Researcher: The binder covers a surface of strands and bordering loops on a DUF3224 domain-containing protein from Rhodococcus.

The target's sequence: MSTRHAASTFDVSDFSPRDGSPSVATGVTPGDIEMVKNFSGDIEGRSVTRFVGGLTEDQSAGAYAAWESFEGSIDGVAGSFAFLHMQVLSDSTVEAMALHIVPSSGTGGLAGLAGAGGIRVDEDGTHRLWPDYLLPD

The starting design, a 66-residue helical minibinder: SLEELLEKLEELLEEAKGTKSYPVVKELYDQVKEYYENGDYDNAYQFAFIFYIYVHIIPKKVEEEQ

Folding the sequences together gives this model.
């Protein structure tokens, strides 16, 4: 069994800020946002995103973490699964990135789905997301 | 200030023209401006924050210059 690569792009929409600030103040106040992502390519379907993140006032530093609840298909295999991702911004550049499939979150044909991957935005504005995944037979 | 914030967002919106991100960036800007004009400053700030997150998650790449 070998790792498979799924290349996808996505668009985002339906931004909905959520109320509430943390009870502890820090130098960066986080926002809490819900959004929808629509995926094309080797991944087809949509996710609902729970996003928490923040930037400094000059926007040169910050971070986010996001939980994605996806339904659709990967390489034609239908089901649902969850994954999480994060990026850390420092000196106006991304210094850290991670994307991981939530273990045991797969349903339907995606039962047992596992892996990790990445996320980026190209210079032309294209949003890309790719898991390197394992799927049991 | 919100006025300074709107000026900054307009600069970033102009930079996004011609990219595939522009429709989303434009919609977010329009939301900020609408909330600001209606006096809903809490939502104006929240959508400005969403705008900044969307724009600043884009990596600033310089490796094309080799």
């Amino acid at each position: 069994m070998s790792t498979r690569h799924a290349a996808s792009t996505f668009d985002v929409s339906d931004f909905s800020p959520r109320d509430g600030s943390p009870s502890v103040a820090t130098g960066v106040t986080p926002g809490d946002i819900e959004m929808v992502k629509n995926f094309s390519g080797d991944i087809e379907g949509r996710s609902v995103t729970r996003f928490v993140g923040g930037l400094t006032e000059d926007q040169s530093a910050g971070a986010y973490a996001a939980w994605e609840s996806f339904e659709g298909s990967i390489d034609g295999v239908a089901g649902s699964f969850a994954f999480l991702h994060m990026q850390v911004l420092s000196d106006s550049t991304v210094e850290a990135m991670a994307l991981h499939i939530v273990p045991s979150s797969g349903t339907g044909g995606l039962a047992g789905l596992a892996g990790a991957g990445g996320i980026r935005v190209d210079e032309d504005g294209t949003h890309r997301l790719w898991p390197d995944y394992l799927l049991p037979d | 200030s919100l006025e300074e914030l709107l000026e900054k967002l307009e600069e970033l919106l102009e930079e996004a023209k011609g990219t595939k991100s522009y429709p989303v960036v434009k919609e977010l800007y329009d939301q900020v401006k609408e909330y600001y004009e209606n006096g809903d400053y809490d939502n104006a700030y929240q959508f400005a924050f969403i705008f900044y997150i969307y724009v600043h998650i884009i990596p600033k790449k310089v490796e094309e210059e080799q």

Modeller: All structures and binding effects here come from computation, not measurement. I label the target's residues as such; the rest are the binder's. Each mutant is built on the running best and compared with it.

Researcher: What does Leu5→Lys/Phe49→Met do?

Modeller: It is predicted to stabilize the complex and becomes the running best. Position 5, in helix 1, makes no steady contact either way. In helix 3, Phe49 covers target Gly31, Ile33, Gly53 and Gly54, whereas Met49 keeps only the last. The binder shifts, and Ser21 gains a hydrogen bond to target His127. Flexible methionine may permit that resettling, though neither substitution is isolated.

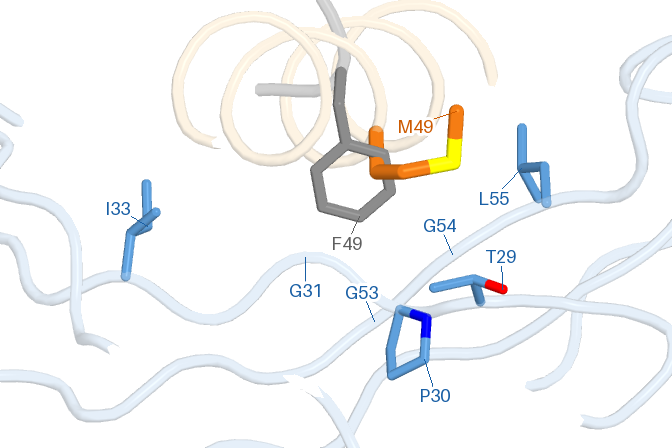
Phe49→Met, with the old side chain gray, the new one orange, and target residues including Gly31 and Gly54 blue. Dashes in these pictures mark polar contacts in a single prediction; the text goes by what most predictions agree on, which may be fewer bonds.

Researcher: And Gln46→Ile/Tyr52→Arg, in helix 3?

Modeller: This pair is predicted to stabilize the complex, so both carry forward. Gln46 hydrogen-bonds to the backbone of target Arg18 and Asp32; Ile46 instead rests against target Pro17 and Ile33, which plausibly suit a nonpolar partner. Arg52 keeps tyrosine's contact with target Gln59 but loses target Leu55.

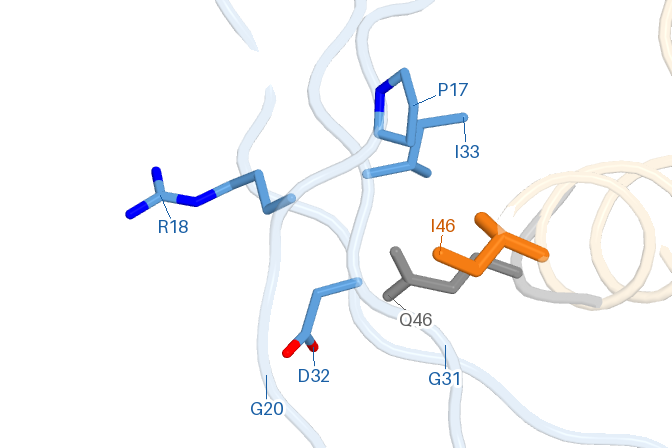
Gln46→Ile beside target Pro17, Arg18, Asp32 and Ile33.

Researcher: What about Phe47→Tyr/Arg52→Tyr?

Modeller: The mutant is predicted to destabilize the complex and is set aside. Either ring at 47 meets target Phe15, Pro17 and Ile33, and Tyr52 regains target Leu55. However, Met49, Ile50 and Tyr54 each lose a hydrophobic contact, which may outweigh that gain.

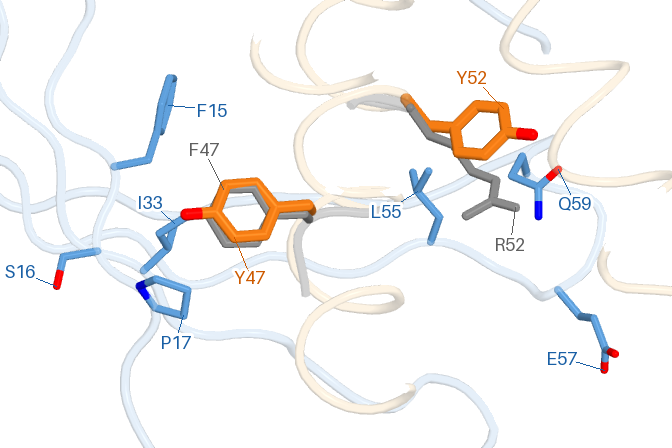
Phe47→Tyr/Arg52→Tyr with target Phe15, Pro17, Leu55 and Gln59.

Researcher: How does Leu28→Ser/Arg52→Lys fare?

Modeller: It is predicted to destabilize the complex severely. Leu28, in helix 2, normally touches target Phe15, and Arg52 target Gln59. The mutant has no reliable placement, so lost hydrophobic packing is only a possible explanation.

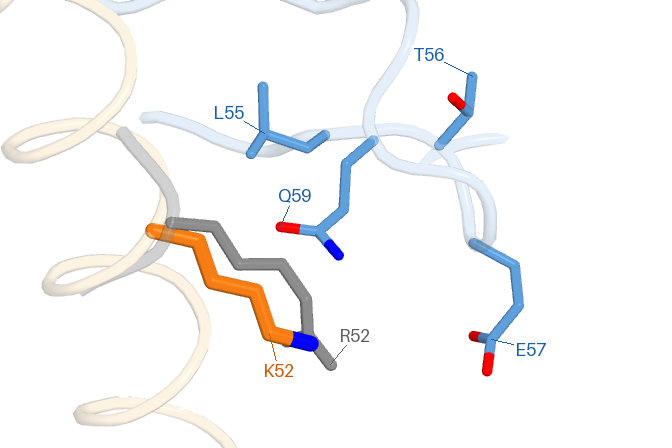
Arg52→Lys near target Leu55, Glu57 and Gln59.

Researcher: And Met49→Ser/Pro59→His?

Modeller: Strong destabilization is predicted. Met49 by now spans target Gly31, Phe51, Gly53 and Gly54, while serine only grazes the surface. Glycines leave room that a short side chain probably cannot fill. In the loop after helix 3, His59 also gives up proline's contacts with target Val121, Asp122 and Glu123.

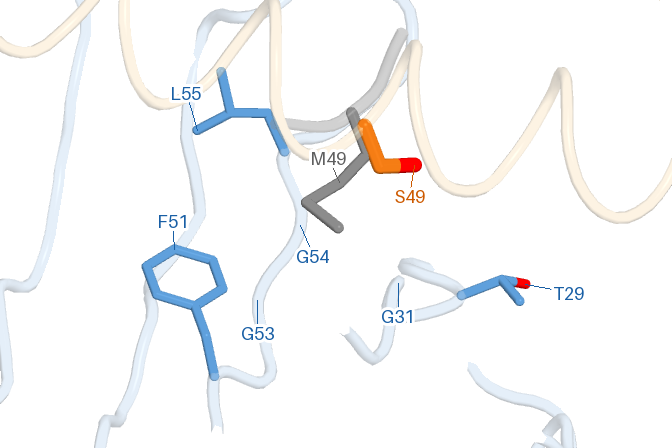
Met49→Ser over target Gly31, Phe51, Gly53 and Gly54.

Researcher: What happens with Tyr54→Leu/Ile57→His?

Modeller: These helix 3 substitutions are predicted to destabilize the complex greatly. Leu54 meets target Phe15 in place of the ring's partners, target Val12 and His127. His57 loses isoleucine's hold on target Val121. This patch may prefer an aromatic ring with an aliphatic neighbor.

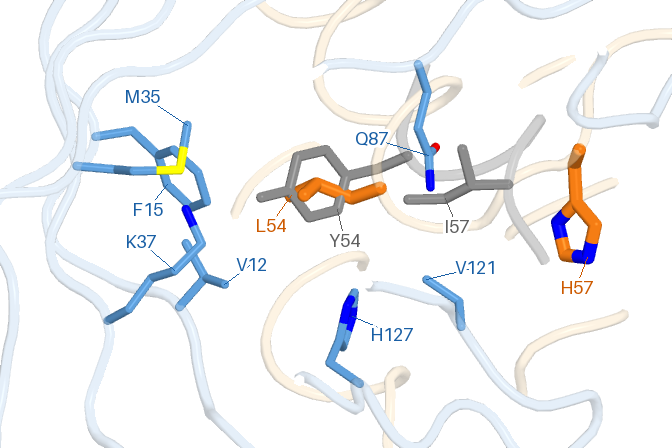
Tyr54→Leu/Ile57→His among target Val12, Phe15, Val121 and His127.

Researcher: And Leu28→Ser/Ile58→Val?

Modeller: A large destabilization is predicted, with no dependable binding arrangement. Ile58 only brushes target Val121, so suspicion falls on removing Leu28 from target Phe15. Both serine mutants at 28 behave alike, although each carries another substitution.

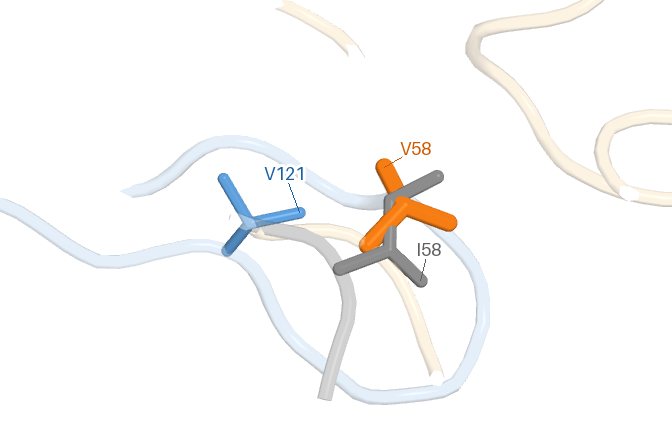
Ile58→Val next to target Val121.

Researcher: What of Ile53→Phe/His56→Val?

Modeller: That is predicted to destabilize the complex. Phe53 keeps target Leu55 and Tyr64 and adds target Ala63, but loses target Phe51, Gly53 and Leu89. Val56 still touches target Leu89, yet its side chain cannot replace histidine's hydrogen bonds to the backbone of target Ser90 and Thr93.

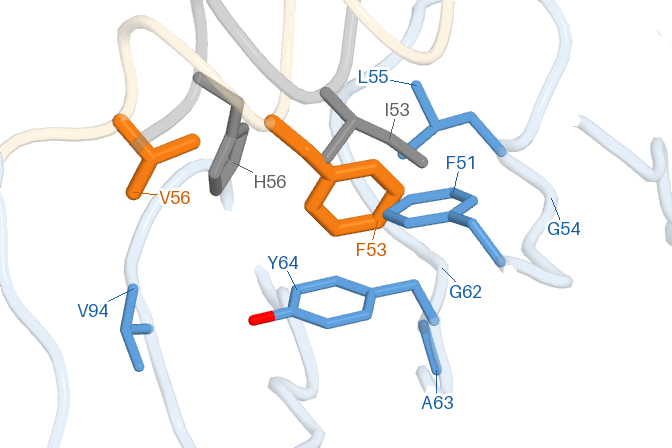
Ile53→Phe/His56→Val with target Phe51, Leu55, Ala63 and Tyr64.

Researcher: How about Ile50→Trp/Pro59→Asn?

Modeller: It is predicted to destabilize the complex sharply, leaving no trustworthy pose. Ile50 sits among target Phe15, Ile33 and Phe51, where tryptophan may be too bulky. Removing proline from the patch around target Val121 could also contribute.

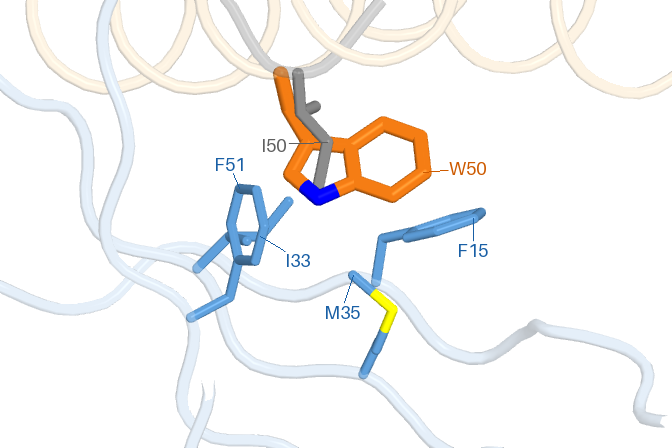
Ile50→Trp amid target Phe15, Ile33, Met35 and Phe51.

Researcher: And Glu27→Trp/Arg52→Val?

Modeller: The prediction is a less stable complex. Trp27 touches target Phe15 just as glutamate does, and Val52 adds target Leu55 to target Gln59. The cost may lie elsewhere: Ile53 leaves target Gly53, and His56 loses its hydrogen bond to target Ser90.

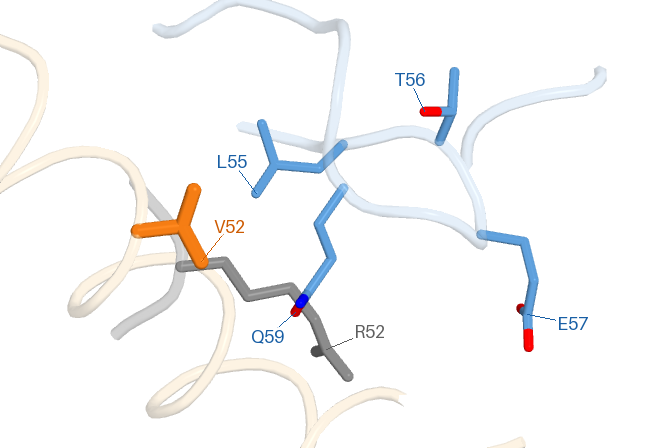
Arg52→Val beside target Leu55 and Gln59.

Researcher: What does Tyr45→Leu/Pro59→Phe do?

Modeller: It is predicted to destabilize the complex. Neither new side chain engages the target steadily, so tyrosine's hydrogen bond to the backbone of target Thr29 disappears along with proline's packing. Ile46 also loses target Pro17 and Ile33. Being hydrophobic is apparently insufficient here.

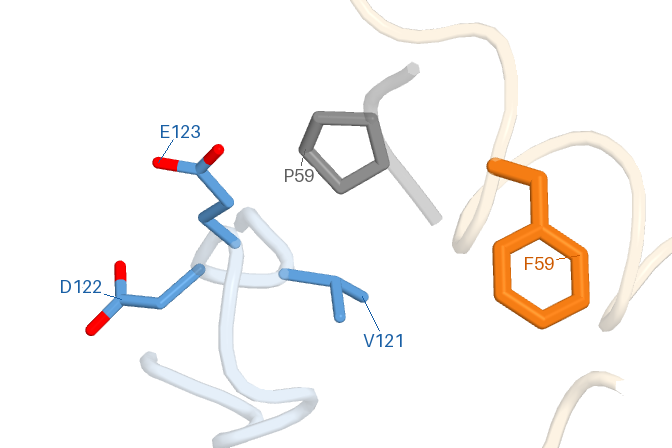
Pro59→Phe near target Val121, Asp122 and Glu123.

Researcher: And Asn43→Ala/Ile46→Pro?

Modeller: Predicted stability is essentially unchanged, and the running best stays. Ala43 lets go of target Pro17, while Pro46 keeps that residue but loses target Ile33. New contacts, including Ile50 with target Met35, may compensate, and proline may be tolerable this early in the helix.

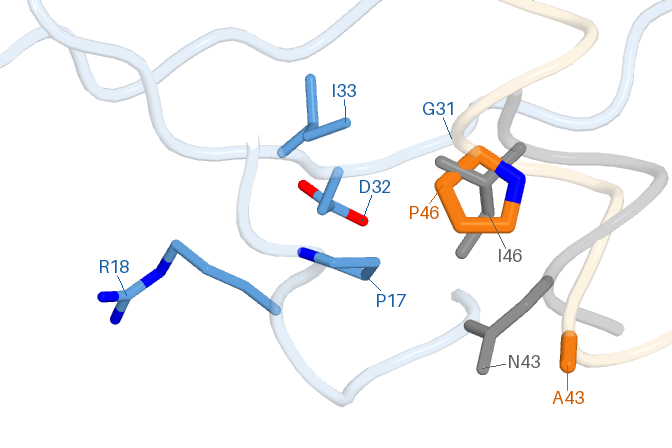
Asn43→Ala/Ile46→Pro with target Pro17 and Ile33.

Researcher: What about Leu12→Phe/Asn43→Asp?

Modeller: Together they are predicted to destabilize the complex. Phe12, in helix 1, loses leucine's contact with target Gln59, and Asp43 scarcely reaches asparagine's partner, target Pro17. A negative charge might also be unwelcome near target Asp19.

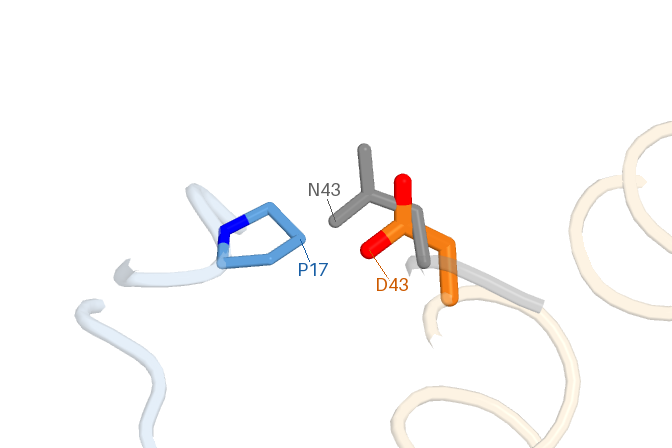
Asn43→Asp beside target Pro17.

Researcher: And Asn43→Tyr/Tyr45→Arg?

Modeller: This mutant is predicted to stabilize the complex and becomes the running best. Tyr43 retains target Pro17 and extends to target Asp19, touching it and forming a hydrogen bond. Arg45 gives up tyrosine's packing but bonds to the backbone of target Pro30 as well as Thr29. Long hydrogen-bond donors seem to suit these loops.

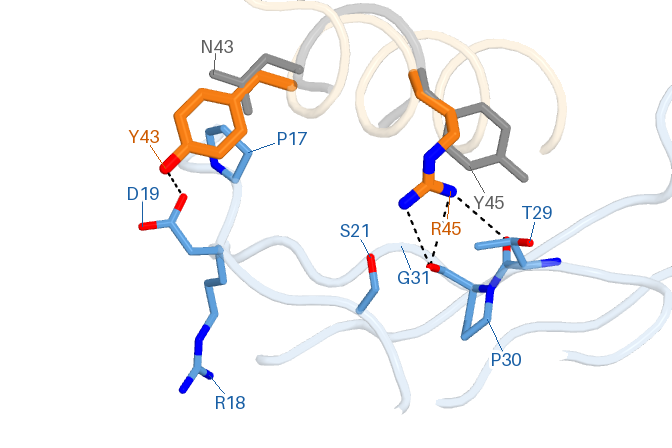
Asn43→Tyr/Tyr45→Arg with target Pro17, Asp19, Thr29 and Pro30.

Researcher: How does Leu28→Ile/Arg52→Asn compare?

Modeller: It is predicted to destabilize the complex greatly. Yet Ile28 still meets target Phe15, and Asn52 preserves the hydrogen bond that arginine now makes to target Gln59. Ile53 and His56 lose some packing, but the contacts do not readily explain so large an effect.

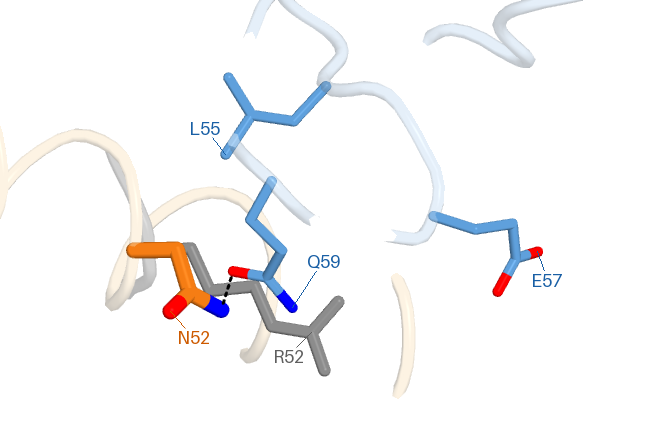
Arg52→Asn near target Leu55, Glu57 and Gln59.

Researcher: And Arg52→Ser/Ile53→Phe?

Modeller: A much less stable complex is predicted. Ser52 also bonds to target Gln59, so that bond alone seems insufficient. Phe53 gains target Gly54 and Ala63 but again loses target Leu89, while Glu27 and Ile50 leave target Phe15. The larger ring may disturb how the binder sits.

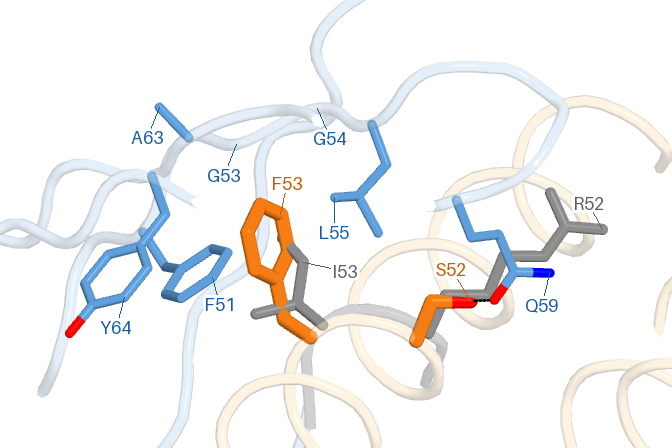
Arg52→Ser/Ile53→Phe with target Phe51, Leu55, Gln59 and Tyr64.

Researcher: What happens with Ile50→Val/Tyr54→Phe?

Modeller: The pair is predicted to stabilize the complex, and both carry forward. Val50 keeps target Ile33 but loses target Phe15 and Phe51. Tyr54 by now touches only target His127; Phe54 adds target Val12. Shedding the hydroxyl may suit that nonpolar neighbor, though the credit cannot be divided. The gain comes despite Lys20 losing its salt bridge to target Asp124.

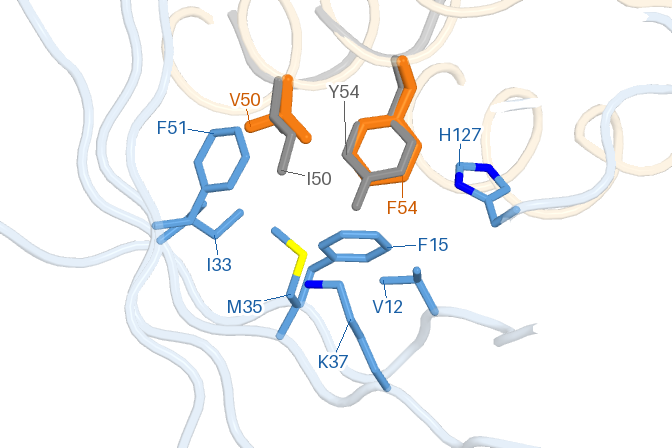
Ile50→Val/Tyr54→Phe among target Val12, Phe15, Ile33 and His127.

Researcher: And Arg45→Tyr/Met49→Phe?

Modeller: Restoring these starting residues is predicted to destabilize the complex. Phe49 covers the same target residues as methionine, but Tyr45 loses arginine's hydrogen bond to the backbone of target Thr29, and Ile46 leaves target Gly31. Those losses may account for it.

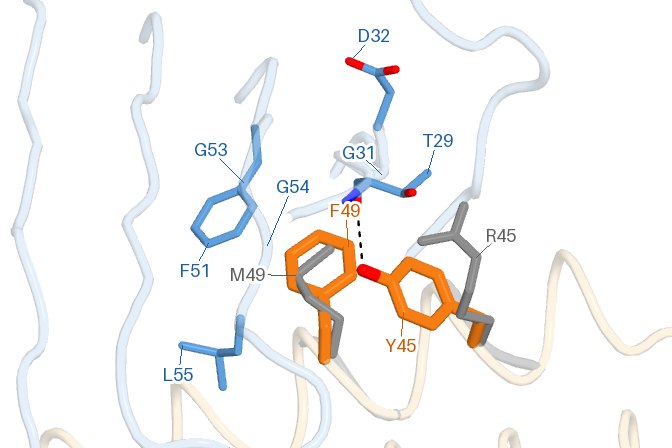
Arg45→Tyr/Met49→Phe with target Thr29, Gly31, Phe51 and Gly54.

Researcher: Which design is best overall?

Modeller: The one carrying Leu5→Lys/Asn43→Tyr/Tyr45→Arg/Gln46→Ile/Phe49→Met/Ile50→Val/Tyr52→Arg/Tyr54→Phe, predicted to form a far more stable complex than the starting design.

Its sequence: SLEEKLEKLEELLEEAKGTKSYPVVKELYDQVKEYYENGDYDYARIFAMVFRIFVHIIPKKVEEEQ

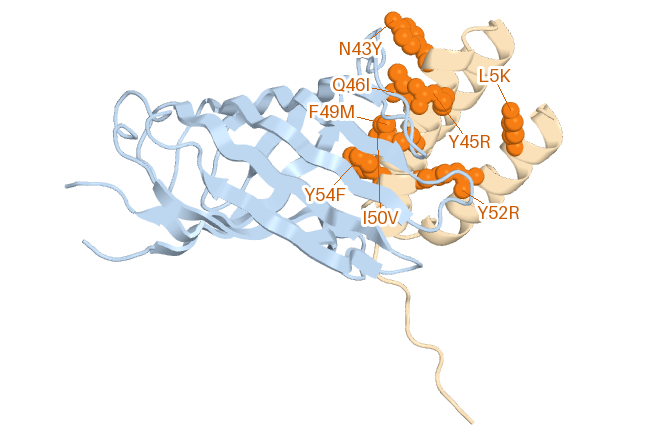
The whole final complex, with the target pale blue, the binder pale orange, and side chains that differ from the start as orange spheres.

Researcher: So what does this target want from a binder?

Modeller: Since the substitutions come in pairs, single-position preferences are inferences. The predictions favor a closely fitted nonpolar face on helix 3: Ile46 and Phe47 against target Pro17 and Ile33, methionine at 49 over the glycines, branched aliphatic residues at 50, 53 and 57, and phenylalanine at 54. Leu28 on target Phe15 and Pro59 on target Val121 extend that face.

Around it, they favor hydrogen-bonding side chains: Tyr43 to target Asp19, Arg52 to target Gln59, and Ser21, Arg45 and His56 to the target's backbone. They disfavor mutants with bulky rings at 50 or 53, serine at 49, aspartate at 43, or replacements for Leu28, Arg52 or Pro59. Fit appears to matter more than simply touching more of the target.